Mutations in an antibody Fv against a Streptomyces TIGR03067 domain-containing protein

Target, the Streptomyces TIGR03067 domain-containing protein (residues written without a prefix): MSAVGMLAGAAAVAALMSAPAASASPGDDKPVSLLGTWTGERQVISSANGFFEGPVSLQVTEQQDRTFKGLTRYVTSGGVRVEKTVVGAFTPHRSVMAGSNDEGVYTFELVHRDVLEYCYTEHGGDASVTSCGKLVRNHR

Starting Fv (heavy chain H: and light chain L:, each numbered sequentially): VH: EVQLVESGGGLVQPGGSLRLSCAASGFTLSDYYMTWVRQAPGKGLEWVSVIGVSGSTYYADSVKGRFTISRHNSKNTLFLQMNSLRAEDTAVYYCARLRSKGRAYVWGQGTTVTVSS VL: DIQMTQSPSSLSASVGDRVTITCRASQSISTNLNWYQQKPGKAPKLLIFAANKLHTGAPSRFSGSGSGTDFTLTISSLQPEDFATYYCQQYNDYPILTFGQGTKLEIK

Predicted complex (target, then binder):
């Protein structure tokens, strides 16, 4: 069964329902390391700028047990580079994570130890934005 | 409530130094790009400097090498160290918080710097 | 080096008039342009972002248009409180910000 139906409604609900990730078992209590830089492409829909795609990265700089902080970097439809602080945490029993910044909320899913999928929603400010992407960590 | 309050302006002689402070309340300063913008008497707004969330710093050519933007995270305060001041640096100096996309969203009231013999 | 040129430098208008202020960039900046209002002795206030989006709390009589190099701020029906100087500001090469020289609007 798809966990997508539990993503409807508030962003917090989306964080509660995910399928298990390949690298993390429900019974395994060890936190996986997210440290490093995760890069990929995002697909975006914005109430201000329409549909577009672009590069995105997440740099996880600190992690303490199931919680972490880092920087997201992306390029807007107008070519402007953006860098924002993000904080996040694993759900207690799954490889699904919630995150936030000052403008919006993330859901993340660790689908492989070096592959993250995410969606981000931003609302209530100057525009509504949803973006999703697949991020790959490079250990070089 | 979100506020920015500048201080440290004053009268200084050419070649002198001054340090401006911008105290932030109601938000964590290090989560945002922060900027200094100045306005000479009777003139328009001029961007001076930016510090990013990662600590990267950027300067207008007119101040590069003389001014240093910095922040003190535990004091939630932004600084502008101004050295080798010139008469053309006379202005009201504003600090501002940037949102993503370069929008100066929250401004302080400004502090006046006068560089004169 | 992106330069922003506003025109006119100043203008006078009557309450109720439609007012248009223009801003030209020295190279394409897409829609990466903001508009600010500044009243004497006060800090600037954001009115329009991303060329045509009204900032929350700004009066609906303000609108913005344009893309590329040519941008326009329009006040549909001028009010007495609109006496101010207006600035465009580009962020196409963010984190570098560049302001236009300003347009002073005087009420007749």
């Amino acid at each position: 069964m798809s966990a997508v139906g539990m993503l409807a409604g508030a962003a917090a609900v989306a964080a509660l329902m995910s399928a298990p990730a390949a690298s993390a078992s429900p019974g395994d209590d060890k936190p996986v390391s997210l440290l490093g830089t995760w890069t990929g492409e995002r697909q975006v829909i914005s109430s201000a700028n329409g549909f577009f795609e672009g590069p995105v990265s997440l740099q996880v700089t600190e992690q303490q047990d199931r919680t972490f902080k880092g920087l997201t970097r992306y390029v807007t439809s107008g070519g402007v580079r953006v860098e924002k602080t993000v904080v996040g945490a694993f759900t207690p029993h799954r490889s699904v994570m919630a995150g936030s910044n000052d403008e919006g909320v993330y859901t993340f899913e660790l689908v492989h130890r070096d592959v993250l999928e995410y969606c981000y929603t931003e609302h209530g400010g100057d525009a509504s934005v949803t973006s999703c992407g697949k991020l790959v960590r490079n250990h070089r | 409530e979100v506020q920015l309050v500048e201080s440290g302006g004053g009268l200084v002689q050419p070649g002198g130094s001054l340090r401006l402070s911008c105290a932030a309340s109601g938000f964590t300063l290090s989560d945002y790009y922060m900027t200094w913008v100045r306005q000479a008497p009777g003139k328009g707004l001029e961007w001076v400097s930016v510090i990013g969330v990662s600590g990267s710093t950027y300067y207008a050519d007119s101040v590069k090498g003389r001014f240093t933007i910095s922040r003190h995270n535990s004091k939630n305060t932004l600084f502008l160290q101004m050295n080798s001041l010139r008469a053309e640096d006379t202005a009201v100096y504003y600090c501002a918080r940037l949102r993503s996309k370069g929008r100066a969203y929250v401004w302080g009231q400004g502090t006046t710097v006068t560089v004169s013999s | 080096d992106i330069q922003m040129t506003q025109s006119p430098s100043s203008l006078s208008a009557s309450v109720g008039d439609r007012v248009t202020i223009t801003c030209r960039a020295s190279q394409s900046i897409s829609t990466n342009l903001n508009w600010y209002q500044q009243k004497p002795g006060k800090a600037p206030k954001l009115l329009i972002f991303a060329a045509n989006k009204l900032h929350t709390g700004a009066p609906s009589r303000f609108s913005g248009s344009g893309s590329g190099t040519d941008f326009t701020l329009t006040i549909s029906s001028l009010q007495p409180e609109d006496f101010a100087t207006y600035y465009c500001q580009q962020y196409n090469d963010y984190p570098i910000l560049t302001f236009g020289q300003g347009t002073k609007l005087e009420i007749k």

All structures and changes in binding described here were predicted by computation, and none was measured.

Mutant 1. H:D31N, in CDR-H1, underperformed the starting design in silico. The mutation removed a negative charge while keeping a polar side chain of nearly the same size. Neither design could be placed reliably on the target, so no contact could account for the difference, and the comparison was an uncertain one. The starting design was kept.

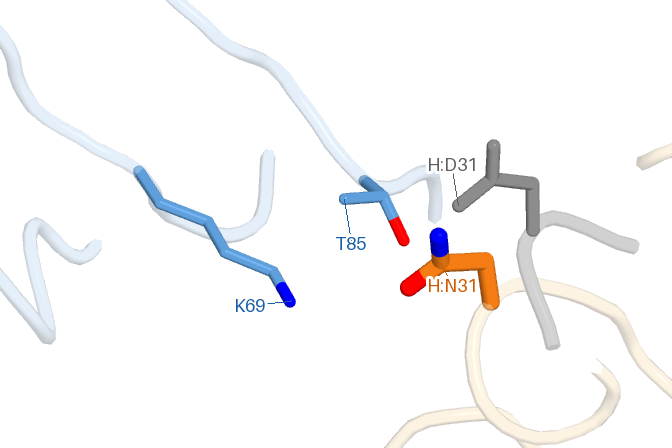
H:D31N is shown near target K69 and T85, with the old side chain in gray, the new one in orange and the target residues in blue. In every panel, a dashed line is a polar contact in that particular model; the text counts only contacts that most of the models share.

Mutant 2. H:V53P, in CDR-H2, improved predicted binding over the starting design. With valine the complex had no well-defined arrangement, whereas the proline mutant settled onto the target with H:P53 against E83, a strand residue. Proline restricts the backbone and offers a compact nonpolar ring, so it may have held the loop in a shape suited to this strand. This became the best design so far.

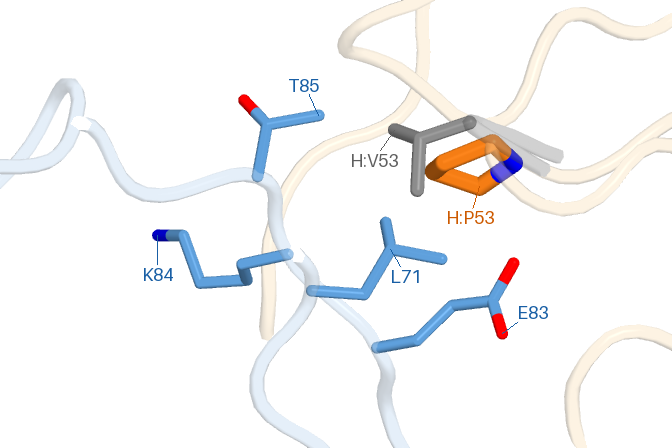
H:V53P is shown with target L71, E83, K84 and T85.

Mutant 3. L:F49H, in the framework just before CDR-L2, was disfavored by the calculation relative to the best design so far. The phenylalanine had rested against D126, in a target loop. With histidine, the model no longer placed the Fv with confidence. A smaller, more polar ring may have been a poorer surface for that loop to lie on, although no new contacts could be read to check this. L:F49 was retained.

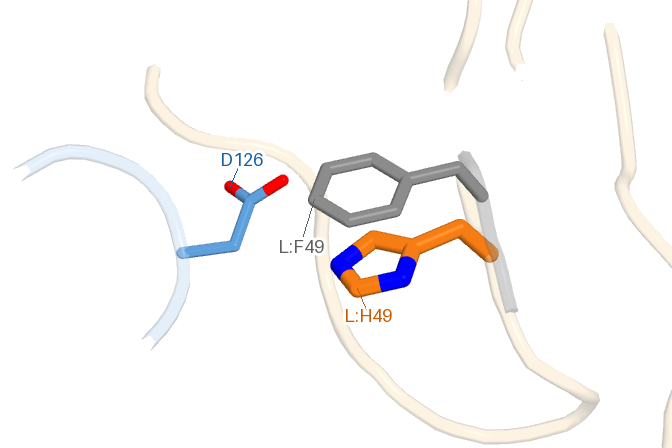
L:F49H is shown beside target D126.

Mutant 4. L:F49K/L:K53G/L:Y91F greatly underperformed the best design so far in silico. Before the change, framework residue L:F49 had lain against D126, L:K53 in CDR-L2 against A48, and L:Y91 in CDR-L3 against V80. Afterward the binding mode was unresolved. The mutations exchanged an aromatic ring for a flexible charged chain, removed a side chain altogether and took the hydroxyl off a tyrosine. A lysine near D126 might have seemed complementary in charge, but it did not rescue this combination. The loss could not be assigned to any one mutation, and none was kept.

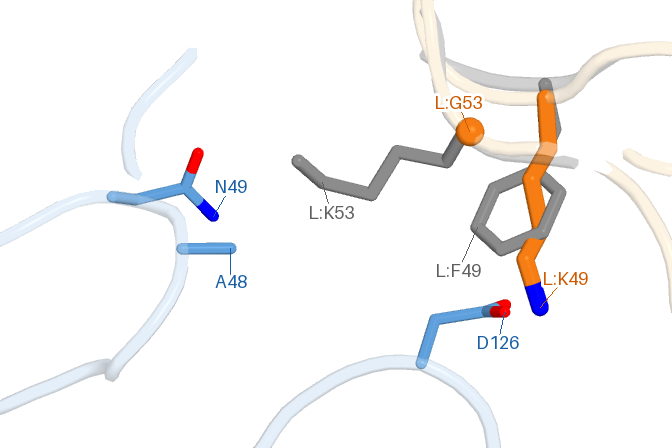
L:K53G and L:F49K are laid onto the earlier design's pose, with target A48, N49 and D126.

Mutant 5. L:F49L reduced predicted binding compared with the best design so far. Leucine still touched D126, as phenylalanine had, but elsewhere L:Y94 lost its contact with V82. Nonpolar character alone therefore seemed insufficient at this framework position. Taken with the histidine result, this suggested that the broad, flat phenyl ring helped set how the light chain sat on the target. The mutation was dropped.

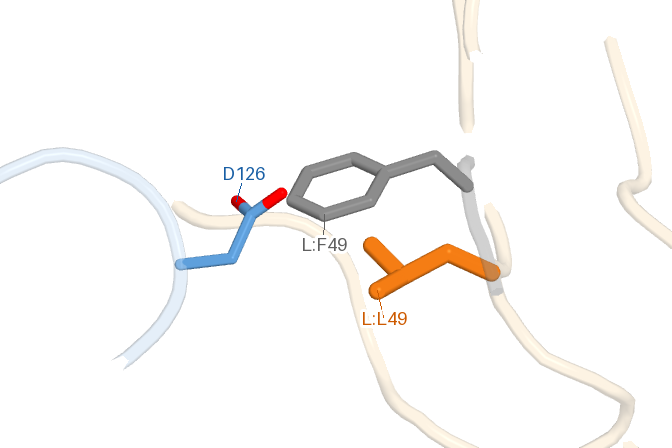
L:F49L is shown beside target D126.

Mutant 6. H:S54T, in CDR-H2, was computed to be strongly unfavorable against the best design so far. The serine had hydrogen-bonded to E83 through both its backbone and its side chain. Threonine kept a hydroxyl, yet the mutant had no dependable placement on the target. Its extra methyl group and branched shape probably crowded the site or turned the hydroxyl away from the glutamate. Even a conservative substitution can be costly where hydrogen bonds require a particular geometry. H:S54 stayed.

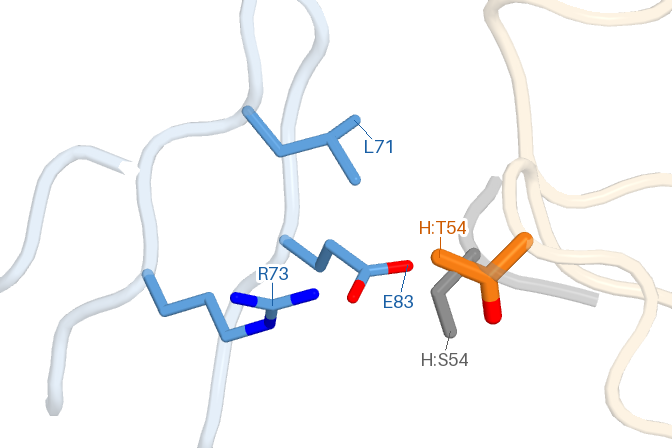
H:S54T is shown with target L71, R73 and E83.

Mutant 7. H:P53Y sharply reduced predicted binding relative to the best design so far. The proline had fitted against E83, and with tyrosine the orientation of the Fv became uncertain. Tyrosine is much bulkier and also releases the backbone constraint. Since the smaller valine had also given an ill-defined complex, the shape that proline imposed on CDR-H2 seemed a likelier explanation than size alone. The proline was kept.

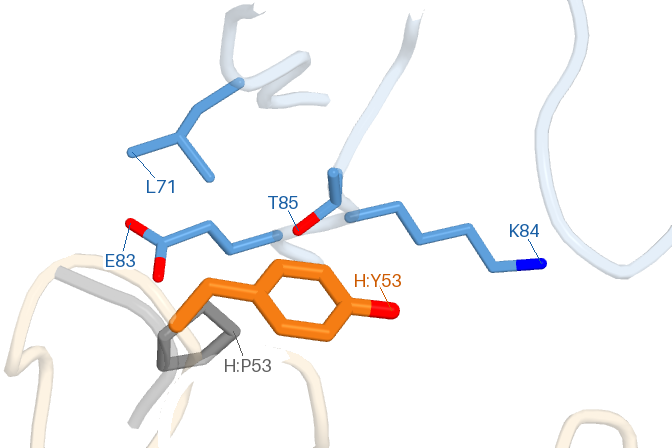
H:P53Y is shown with target L71, E83, K84 and T85.

Mutant 8. L:Y94M, in CDR-L3, outperformed the best design so far in silico. The tyrosine had spanned the strand residues V80 and V82. Methionine reached only V80, but L:N32 in CDR-L1 now leaned on that valine too. A flexible nonpolar side chain suits a valine surface, and replacing the rigid ring may have let the light chain settle more closely around V80. Contact with V82 appeared to be dispensable in this setting. The mutation was carried forward alongside H:V53P.

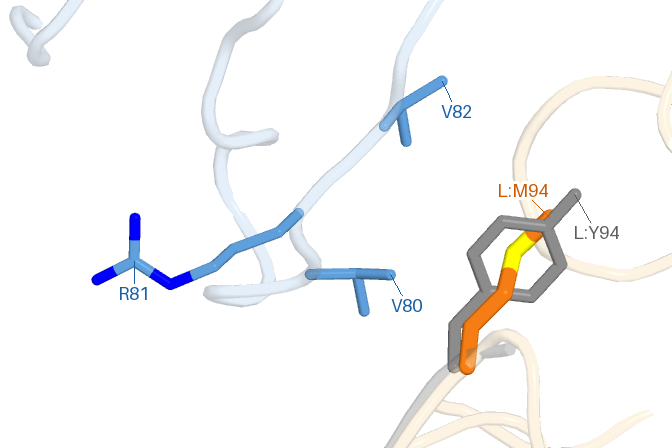
L:Y94M is shown with target V80, R81 and V82.

Mutant 9. H:Y33R, in CDR-H1, was heavily disfavored by the calculation relative to the best design so far. The tyrosine had both lain against E83 and hydrogen-bonded to its backbone. The arginine mutant yielded no trustworthy arrangement. Although arginine can pair with glutamate, the tyrosine had been using the main chain and the surface of E83. A rigid ring carrying a precisely placed hydroxyl was probably what this spot required. The mutation was discarded.

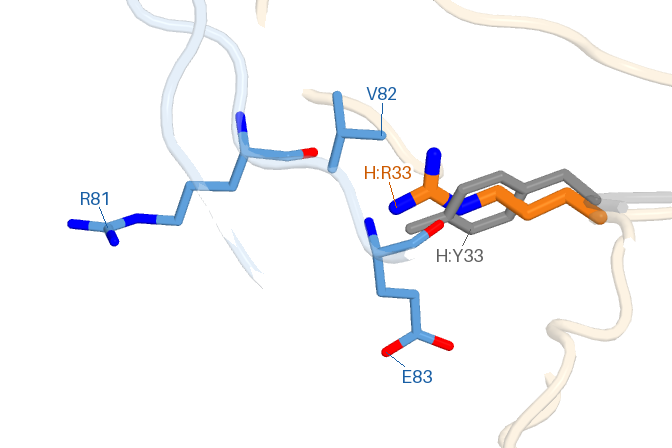
H:Y33R is laid onto the earlier design's pose, with target R81, V82 and E83.

Mutant 10. H:S30K, in CDR-H1, underperformed the best design so far in silico. Serine had only grazed T85, and lysine did no more than that. The longer, positively charged side chain gained no evident partner, but the contacts did not explain the decline. H:S30 was left in place.

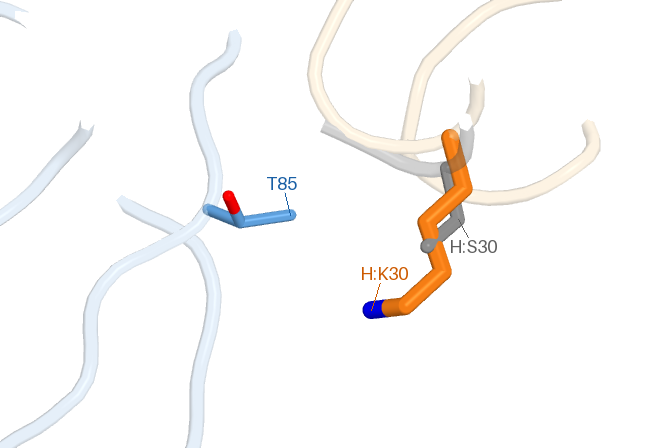
H:S30K is shown near target T85.

Mutant 11. H:Y33S/H:S100L/L:N32D was computed to be far less favorable than the best design so far. H:Y33 had supplied its packing and hydrogen bond at E83, while L:N32 had hydrogen-bonded to the backbone of G78 and touched V80. H:S100, in CDR-H3, had made no lasting contact. The mutant could not be positioned reliably. Serine lacks the reach and ring of tyrosine, and aspartate lacks the amide donor of asparagine, so either could have disrupted a bond to the target backbone. The result was consistent with that of H:Y33R, but it did not isolate any of the three mutations. All were dropped.

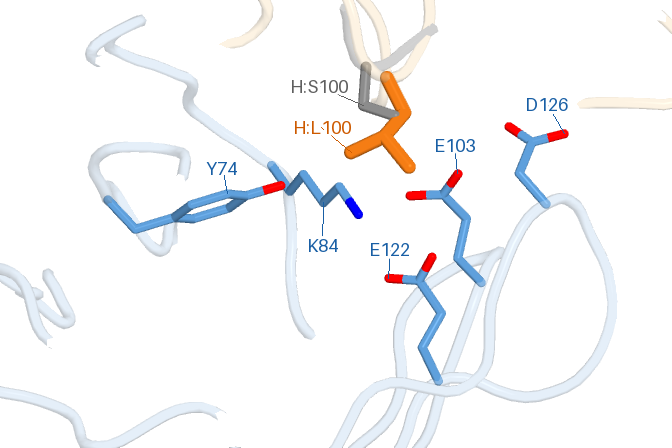
H:S100L is laid onto the earlier design's pose, with target Y74, K84, E103, E122 and D126.

Mutant 12. H:G52L, in CDR-H2, was favored by the calculation over the best design so far. Glycine had scarcely reached E83, whereas leucine packed against it, plausibly filling space beside the nonpolar stem of the glutamate. Other contacts shifted as well. In CDR-H3, H:R99 gained a salt bridge with D102 and H:S100 a hydrogen bond to E103, both in a target loop. Meanwhile H:D31 lost its hydrogen bond to T85, and H:P53 its packing against E83. The benefit may thus have come from a small repositioning of the heavy chain as well as from the added side chain. This became the best design so far.

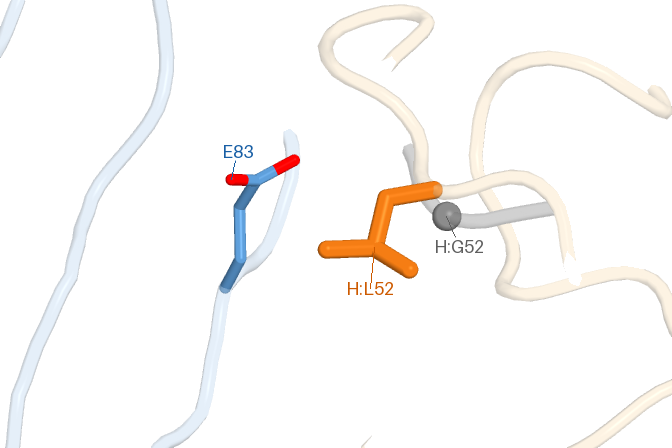
H:G52L is shown beside target E83.

Mutant 13. H:R99S/H:A104L/L:H55Q improved predicted binding over the best design so far. H:R99 had formed salt bridges with D102 and E103, and the serine made no persistent contact. Neither H:104 in CDR-H3 nor L:55 in CDR-L2 engaged the target steadily before or after. The gains lay elsewhere: H:K101 formed a salt bridge with E103, H:S100 traded its hydrogen bond to E103 for packing against K84, and H:D31 recovered its hydrogen bond to T85. CDR-H3 may have rearranged so that the lysine took over at the acidic loop. No single mutation could be credited, and all three were carried forward.

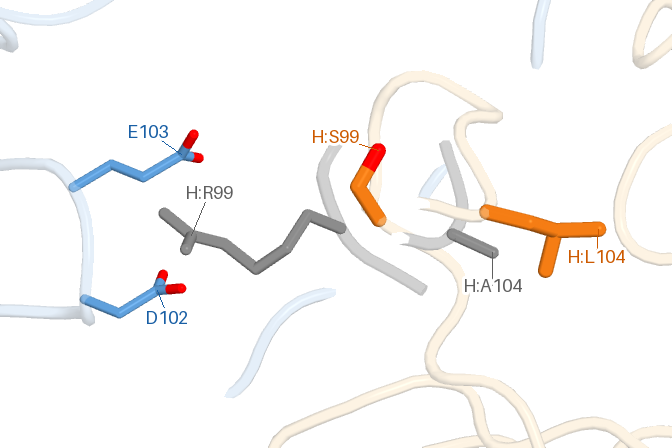
H:R99S and H:A104L are shown with target D102 and E103.

Mutant 14. H:L52V left predicted binding essentially unchanged from the best design so far. Valine lay against E83 just as leucine had. With the earlier glycine result, this suggested that the position benefited from an aliphatic side chain but was tolerant of its exact length. Leucine was retained.

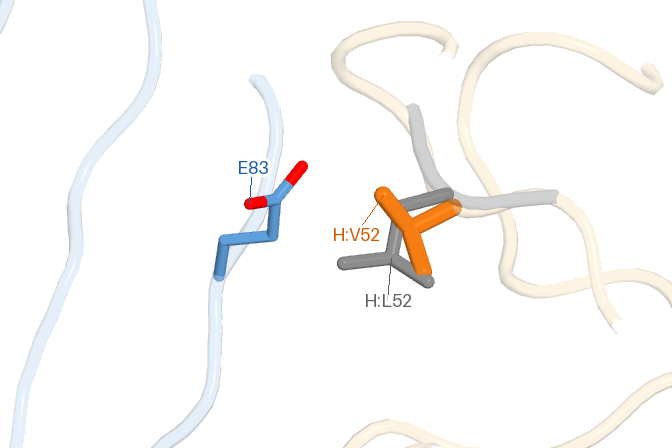
H:L52V is shown beside target E83.

The best design overall was mutant 13, which carried H:G52L/H:V53P/H:R99S/H:A104L/L:H55Q/L:Y94M. It far outperformed the starting design in silico, and its interface was predicted with confidence.

Final sequence: VH: EVQLVESGGGLVQPGGSLRLSCAASGFTLSDYYMTWVRQAPGKGLEWVSVILPSGSTYYADSVKGRFTISRHNSKNTLFLQMNSLRAEDTAVYYCARLSSKGRLYVWGQGTTVTVSS VL: DIQMTQSPSSLSASVGDRVTITCRASQSISTNLNWYQQKPGKAPKLLIFAANKLQTGAPSRFSGSGSGTDFTLTISSLQPEDFATYYCQQYNDMPILTFGQGTKLEIK

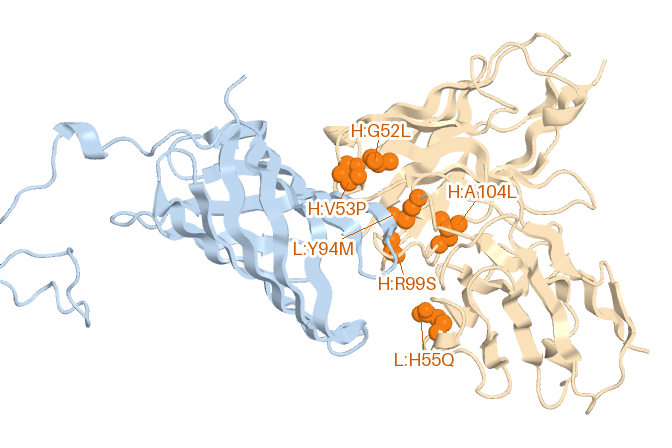
The whole final complex is shown with the target in pale blue, the Fv in pale orange and the side chains that differ from the start as orange spheres.

The predictions favored a binder that gripped the target strand from V80 to T85, centered on E83. Around that glutamate they favored tyrosine at H:33 to bond to the backbone, leucine or valine at H:52 and proline at H:53 for packing, and serine at H:54 for hydrogen bonding. Farther along, H:S100 met K84 and H:D31 hydrogen-bonded to T85. V80 was best served by nonpolar contact from L:M94 and L:Y91, assisted by L:N32, whose amide also reached the backbone of G78.

The target's other acidic residues were matched by polar or basic side chains. H:Y32 hydrogen-bonded to D102, H:K101 paired with E103 and E122, and H:R103 paired with D126, where phenylalanine at L:49 was the preferred packing partner.

The calculations argued against disturbing the fit around E83 with arginine at H:33, tyrosine at H:53 or even threonine at H:54. They also disfavored histidine or leucine at L:49, lysine at H:30 and, less certainly, asparagine at H:31. Adding positive charge did not by itself improve predicted binding, and the best design had given up an arginine's salt bridges. What the predictions favored was close shape matching along the strand, with basic side chains placed where they could reach the neighboring acidic residues.